The binder covers a mixed surface on a bacterial ASCH domain-containing protein, where aromatic and aliphatic side chains lie among charged ones on helices, a strand and nearby loops. It is a minibinder of 94 residues, built mostly of helices. All structures here, and all verdicts on whether binding improves, declines or holds, are computed rather than measured.

Target: MDHGPDAMIALSIRQPYIELILRGIKKIEYRTRPTRRRERVYLYASTILADDPQSWAHLGLDPDELTRGRLVGTVEIVDCTGAPGDYQWRLARPERLAQPIRPLKRPQPMFFYPF

Starting binder: SRLARLRRRLVREAGKSPREVRRAFGDPRRYERIFSRRAQRRIAAAIRDAARAGEITEAEAVVIGSFLYGRARAERDPQLRFSDEQLAFGRAFL

Predicted complex (target, then binder):
Amino acid sequence: MDHGPDAMIALSIRQPYIELILRGIKKIEYRTRPTRRRERVYLYASTILADDPQSWAHLGLDPDELTRGRLVGTVEIVDCTGAPGDYQWRLARPERLAQPIRPLKRPQPMFFYPF
Amino acid sequence: SRLARLRRRLVREAGKSPREVRRAFGDPRRYERIFSRRAQRRIAAAIRDAARAGEITEAEAVVIGSFLYGRARAERDPQLRFSDEQLAFGRAFL
């Protein structure tokens, strides 16, 4: 199945960090692996819990309002710096989707095509 | 200052003596032990309300909340990685 030149890939990120990206507070995604992607990607809010949801409250966030298991926005990956084991994926121009979207394909841990 | 007023409000919302609150802020074991879930929600709500009112930025709210819960955790979170300016702000708020 060809994805076509206009297909947008999704990047999986756990809450609460994806909400911080959408608010423009978090501008760097830290990963152990580099990326060569320099494009706009969907932000997919992972269903996998990184920490106890209680910990989200102390960040000034309402855990009941944080979406999981949906595409929630888009962001552009604009740079990647770092060294093996500690890469900084630099993000710009986050945009929140008007409504969260259920992906049509099974989410993957890092990148996947949601449609 | 707005920050001093906010800090006093957070101490009041905690529902414990000022001394107990000062011992708990910045230490996650004491924070979880000393503050009820309701008190923790009131503290979080007060921070959120201050940001919505424009008294602090949303970024400042995240720093404040992180430092009140646990200073060491805030300084070492692998995904937050606050800037030196943000770290100084959080430390000064405590």

At the outset, binder helix 5 lies against target I25 and H58, and the loop after it reaches target Y17, K26, Y30 and D86. Each mutant is made from the working design, the best so far, and compared with it.

## Mutant 1: E32M, R37I, L80Q

Here is what E32M, R37I and L80Q are predicted to do to this binder: they lower affinity sharply. Binder E32 and R37 only graze target Q54, whereas loop residue L80 rests on target Y17. The mutant has no reliable pose. A polar glutamine may suit that aromatic contact poorly, but the three substitutions cannot be separated.

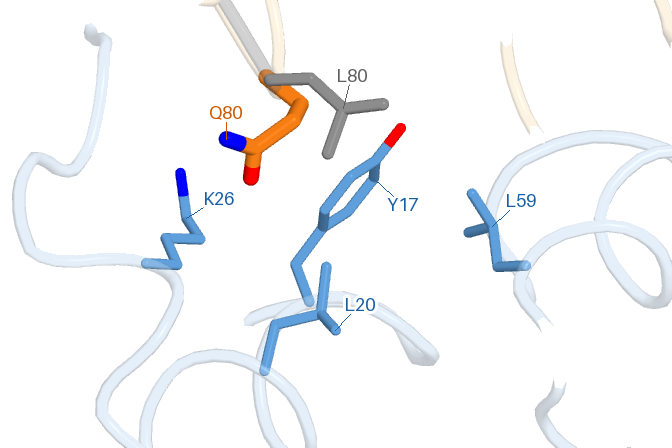
L80Q near target Y17, L20, K26 and L59, with the old side chain gray, the new one orange and target residues blue. Only one of the repeated predictions is pictured each time, with dashes for its possible hydrogen bonds; a bond that most other predictions lack is treated as absent in the text.

## Mutant 2: R81F

Carrying R81F, the binder is expected to attach much less firmly. In the binder loop, R81 lies against target Y30 and forms a salt bridge with target D86. Phenylalanine could pack against a ring but cannot pair with a carboxylate, which may be why no dependable pose emerges.

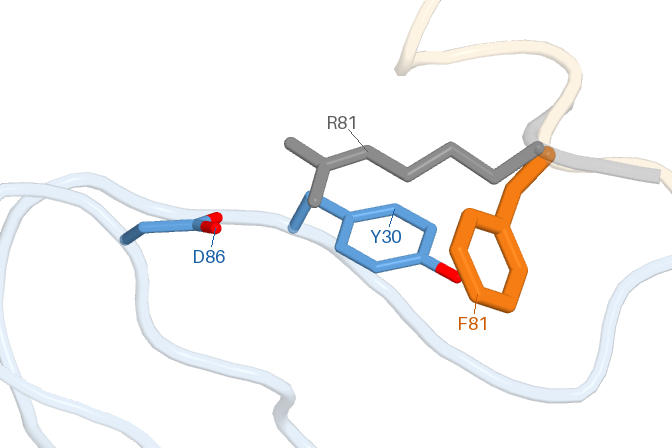
R81F laid onto the earlier pose, with target Y30 and D86.

## Mutant 3: Y69R

With Y69R, the binder falls far short of the working design in predicted binding. Y69, on binder helix 5, packs against target H58, and with arginine the complex cannot be modelled convincingly. A rigid ring probably fits this spot better than a flexible, charged chain.

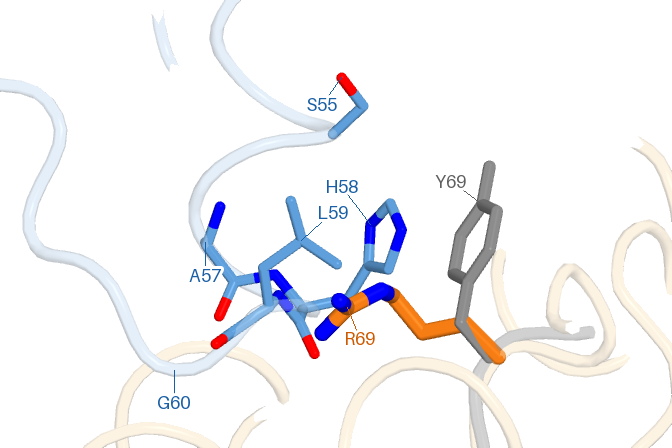
Y69R laid onto the earlier pose, with target S55, A57, H58, L59 and G60.

## Mutant 4: E58P

With E58P, computed affinity falls. Binder E58 leans on target I25 from helix 5, while proline hardly reaches it. The shorter side chain likely gives up useful packing, and its missing backbone NH may also disturb the helix.

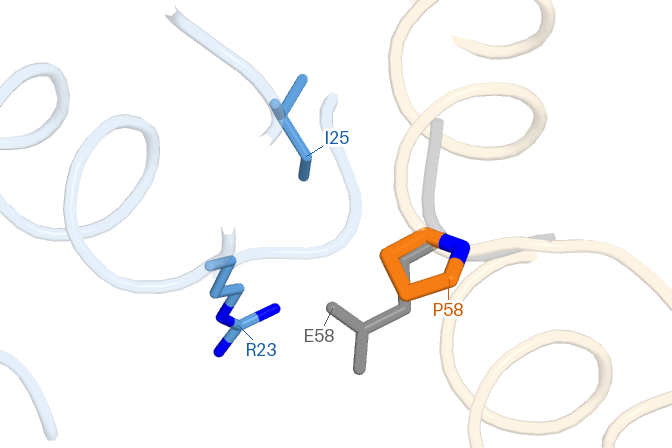
E58P with target R23 and I25.

## Mutant 5: Q86E

Swapping in Q86E is predicted to leave a stronger binder. Neither side chain at this helix 6 position holds a steady contact, so any benefit seems indirect. Elsewhere, binder Y31 gains a hydrogen bond to target H58, and binder A44 and R48 settle against target H58 and G60, respectively. Binder R73 loses its salt bridge with target D51. This mutant becomes the working design.

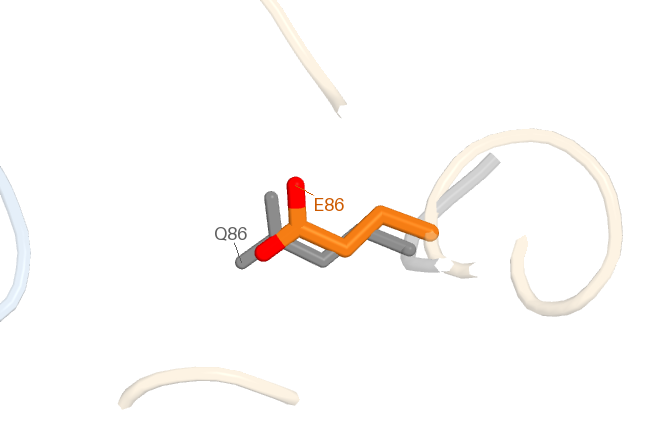
Q86E, with no target residue close enough to draw.

## Mutant 6: S66Y

S66Y lowers predicted affinity. On binder helix 5, serine just brushes target L59, whereas tyrosine packs against it, and the pose moves. Binder R73 gains a salt bridge with target D52, but binder A44, R48 and R71 lose contacts with target A57, G60 and S55, respectively. In this background, the rearrangement appears to cost more than it earns.

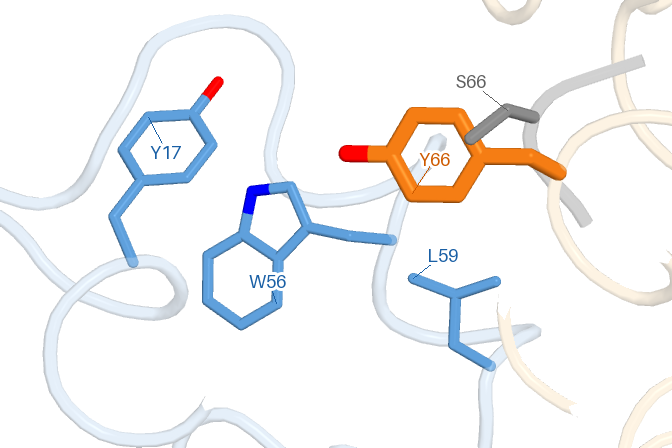
S66Y with target Y17, W56 and L59.

## Mutant 7: E58Q, S66Y, R73K

Carrying E58Q, S66Y and R73K, all on helix 5, the binder is modelled as attaching far less firmly. Binder position 58 trades a salt bridge with target R23 for glancing contacts, and Y66 only skims target L59. Binder K73 pairs with target D52, but in the shifted pose binder D77 lets go of target Y17. No single substitution can be blamed.

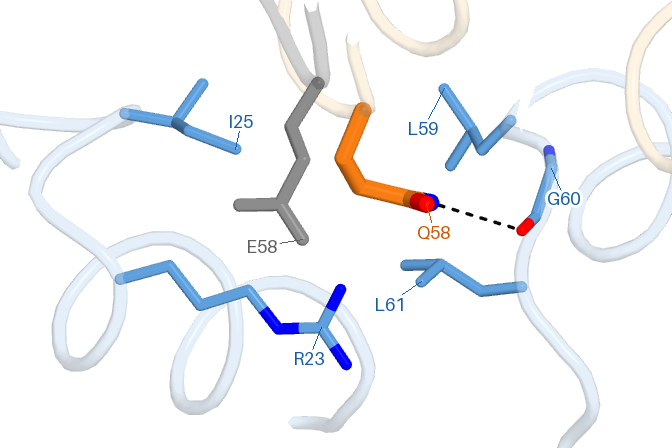
E58Q with target R23, I25, L59, G60 and L61.

## Mutant 8: R37K, V62T, S66N, Y69M

With R37K, V62T, S66N and Y69M, predicted binding is far below that of the working design. Beforehand, binder R37 pairs with target D52, binder V62 packs on target I25 and L59, and binder Y69 on target S55 and H58. Afterwards there is no credible pose. A hydroxyl in a nonpolar patch and the loss of the ring are both plausible causes.

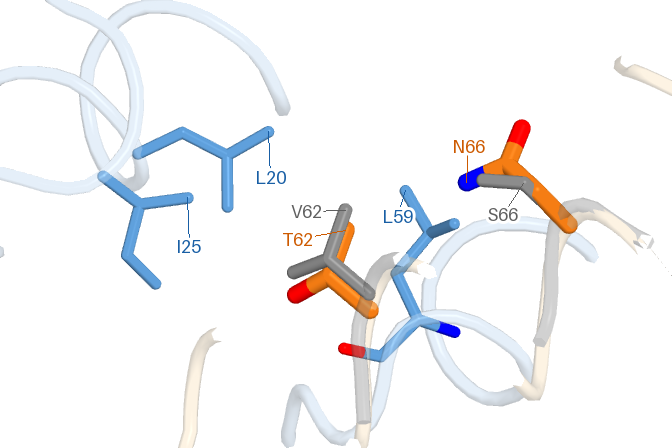
V62T and S66N laid onto the earlier pose, with target L20, I25 and L59.

## Mutant 9: A59W

With A59W, expected affinity drops steeply. Binder A59 sits on helix 5 at the edge of target I25, and the tryptophan mutant finds no settled placement. There is probably too little room for so large a ring.

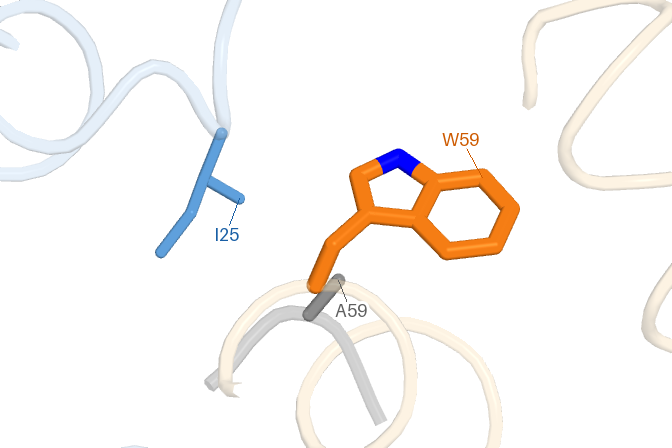
A59W with target I25.

## Mutant 10: E58Q, V63A, S66Y

Swapping in E58Q, V63A and S66Y yields a stronger binder in the prediction. Binder position 58 gives up its salt bridge with target R23, and the glutamine instead packs on target I25 and L61 and hydrogen-bonds to the target L59 backbone. Binder Y66 only skims that leucine, and position 63 has no steady contact before or after.

The pose shifts: binder R48 pairs with target E65, binder V62 reaches target L20, and binder Y69 hydrogen-bonds to target D52. Mutant 7 shares two of these substitutions, so their value evidently depends on what accompanies them. All three carry forward.

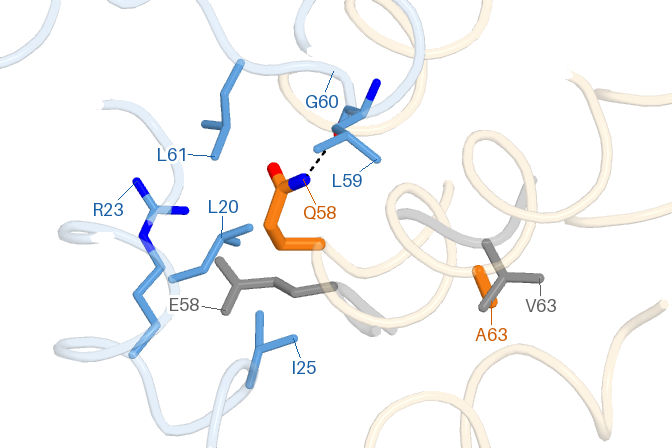
E58Q and V63A with target L20, R23, I25, L59, G60 and L61.

## Mutant 11: R73K

R73K keeps predicted affinity about the same. Binder R73 forms a salt bridge with target D52, which lysine hardly touches, and the pairing of binder R48 with target E65 also lapses. Keeping a positive charge near the aspartate may be enough. The working design is unchanged.

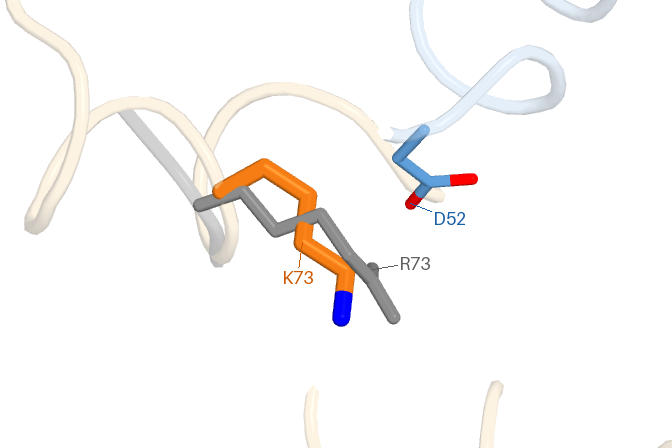
R73K with target D52.

## Mutant 12: E60Q

Carrying E60Q, the binder should attach about as firmly, by computation. Neither glutamate nor glutamine at this helix 5 position engages the target steadily, so the charge seems to matter little. The substitution is not kept.

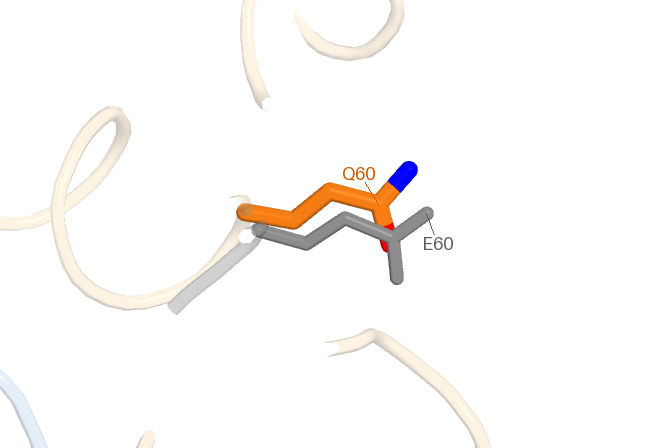
E60Q, with no target residue near enough to show.

## Mutant 13: Y31F, A44L, V62R, Q79E

With Y31F, A44L, V62R and Q79E, the binder badly underperforms the working design in modelled binding. All four replace contact residues: binder Y31 and A44 meet target H58, binder V62 lies on target L20 and L59, and binder Q79 hydrogen-bonds to target R14. No trustworthy pose remains. The lost hydroxyl, added bulk or a charge among leucines could each contribute.

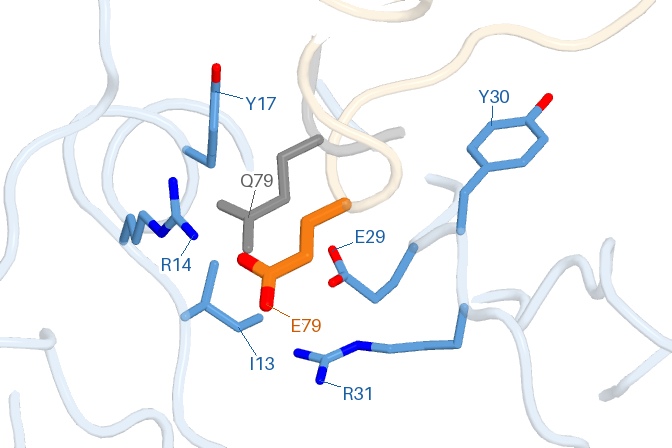
Q79E with target I13, R14, Y17, E29, Y30 and R31.

## Mutant 14: R52G, V62S, E86P

With R52G, V62S and E86P, predicted affinity falls a long way. Glycine removes the salt bridge from binder helix 4 to target E65. Serine at binder 62 finds hydrogen bonds but gives up valine's packing on target L20 and L59. Binder E86, which by now lies along target K26, K27 and I28, becomes a proline resting on target I25. The pose shifts, and the losses may well add up.

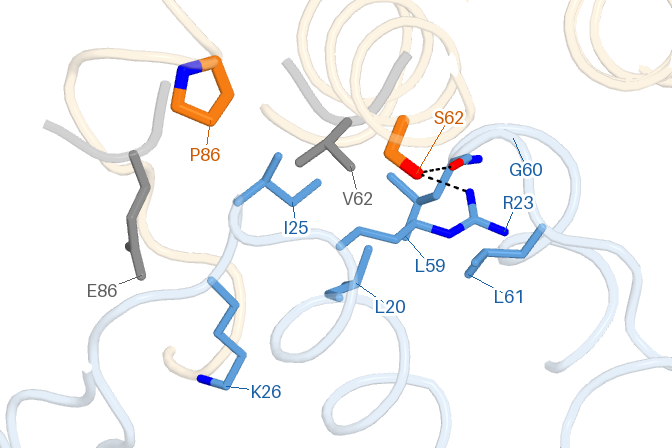
V62S and E86P with target L20, R23, I25, K26, L59, G60 and L61.

## Mutant 15: Y31F, Q40K, A59Q

Swapping in Y31F, Q40K and A59Q is expected to leave a much weaker binder. Without the hydroxyl, binder position 31 on helix 3 loses both its hydrogen bond and its packing with target H58. Binder K40 makes no steady contact, and Q59 rests on target I25 as alanine does. Binder R48 and R52 also part from target E65. Y31F is a likely contributor, though it is not isolated.

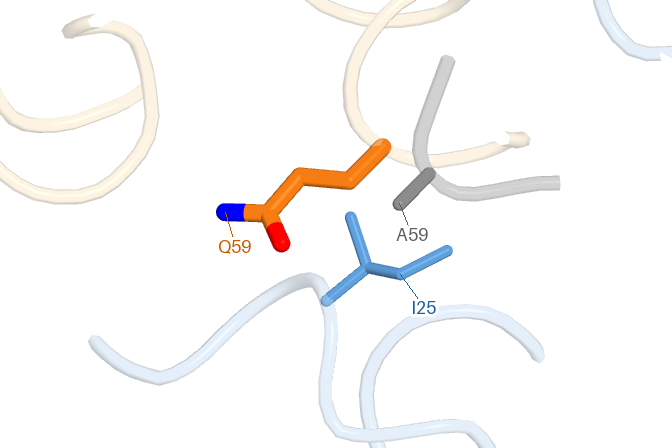
A59Q with target I25.

## Mutant 16: L3V, F35L, R73K, A92S

Together, L3V, F35L, R73K and A92S raise predicted affinity. Binder positions 3, 35 and 92 make no steady target contact, and K73 keeps the salt bridge with target D52. In the loop, binder Q79 gains a hydrogen bond to the target R14 backbone, and the binder R81 backbone gains one to target K26. Against that, binder E86 loses contacts and binder E32 nears the like-charged target D52.

R73K alone makes little difference, and the contacts do not reveal which substitution helps. All four enter the working design.

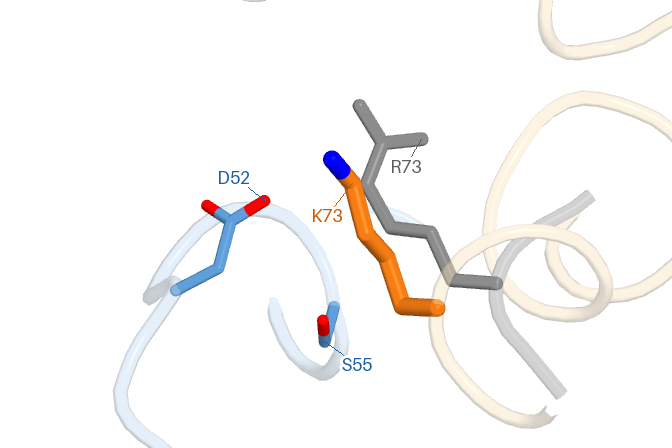
R73K with target D52 and S55.

## Mutant 17: K73I

Carrying K73I, the binder is predicted to hold on far less firmly. Isoleucine packs on target D52 and S55 but cannot form lysine's salt bridge, and binder Q58 and V62 lose their packing on target L61 and L20, respectively. A nonpolar group is probably a poor neighbour for this aspartate.

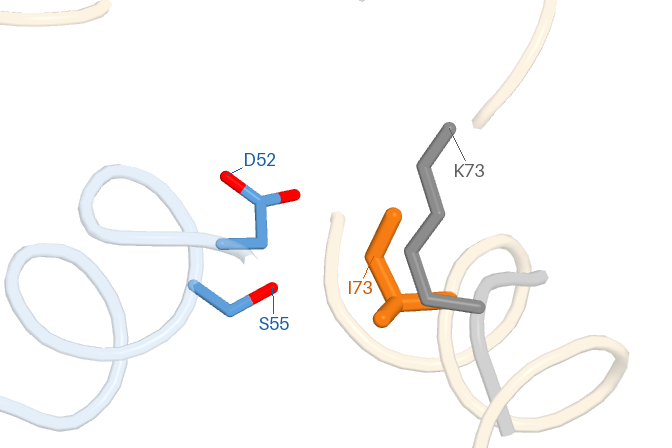
K73I with target D52 and S55.

## Mutant 18: A53R, Q58E, K73R

With A53R, Q58E and K73R, computed binding trails the working design by a wide margin. Binder R53 makes no steady contact, and R73 still pairs with target D52. Binder E58 forms a salt bridge with target R23, giving up glutamine's contacts with target I25, L59 and L61. That exchange may be the costly one, although other substitutions accompany it.

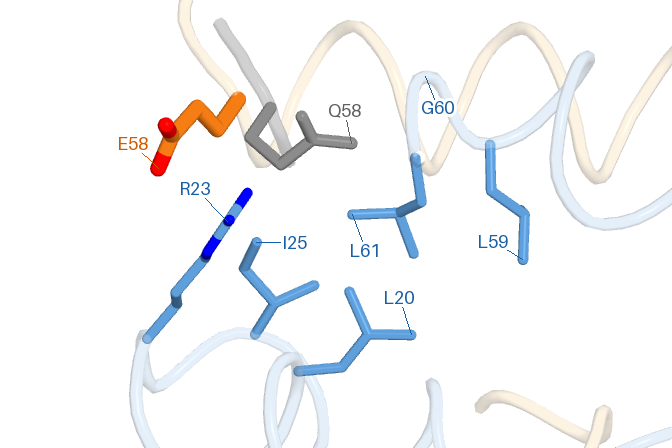
Q58E with target L20, R23, I25, L59, G60 and L61.

## Mutant 19: A59M, Q79N, E86L

With A59M, Q79N and E86L, modelled affinity falls heavily. Binder M59 only grazes target I25, where alanine packs, and binder L86 makes no steady contact. The shorter N79 gives up glutamine's hydrogen bonds to target R14 and turns to target Y17 and K26. The pose shifts and binder Y31 loses its hydrogen bond to target H58, so the damage may be spread across the interface.

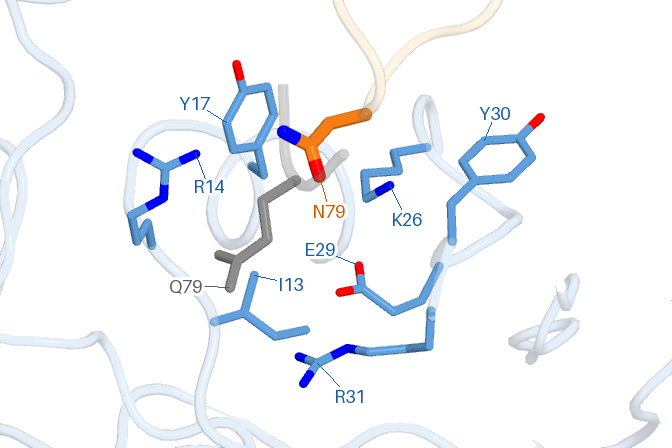
Q79N with target I13, R14, Y17, K26, E29, Y30 and R31.

## The resulting design

Mutant 16 is the best overall, predicted to bind far better than the start and with a confidently modelled interface. It carries L3V, F35L, E58Q, V63A, S66Y, R73K, Q86E and A92S.

Final binder: SRVARLRRRLVREAGKSPREVRRAFGDPRRYERILSRRAQRRIAAAIRDAARAGEITQAEAVAIGYFLYGRAKAERDPQLRFSDEELAFGRSFL

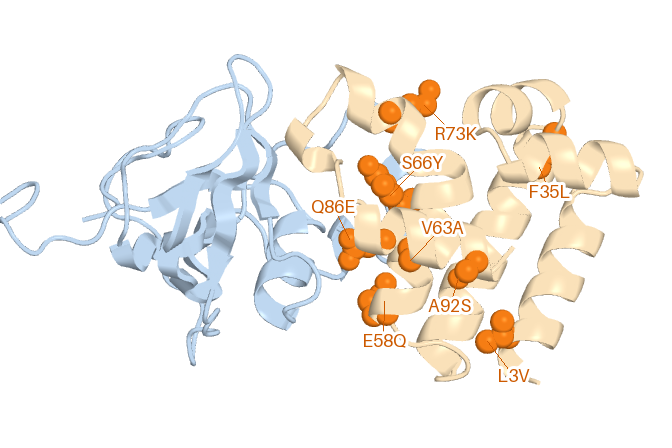
The whole final complex, with the target pale blue, the binder pale orange and side chains that differ from the start as orange spheres.

## What the target wants

The predictions favor compact nonpolar side chains, binder A59 and V62, against the patch formed by target L20, I25 and L59, with a neutral Q58 alongside in the final pose. Around target H58 they favor tyrosines at binder 31 and 69, each offering a ring and a hydroxyl, and a small A44. In the binder loop, L80 and F82 cover target Y17, while D77 and Q79 engage target R14.

They also favor positive side chains facing the target's acids: binder R81 at target D86, lysine or arginine at binder 73 beside target D52, and binder R48 and R52 at target E65.

Single substitutions argue against tryptophan at binder 59, proline at 58, arginine at 69, isoleucine at 73 and phenylalanine at 81. The case for binder 31, 44, 52, 62, 79 and 80 rests on contacts and combined mutants and is less certain. A new contact is worth judging by the whole pose, since the modelled gains often come with losses elsewhere.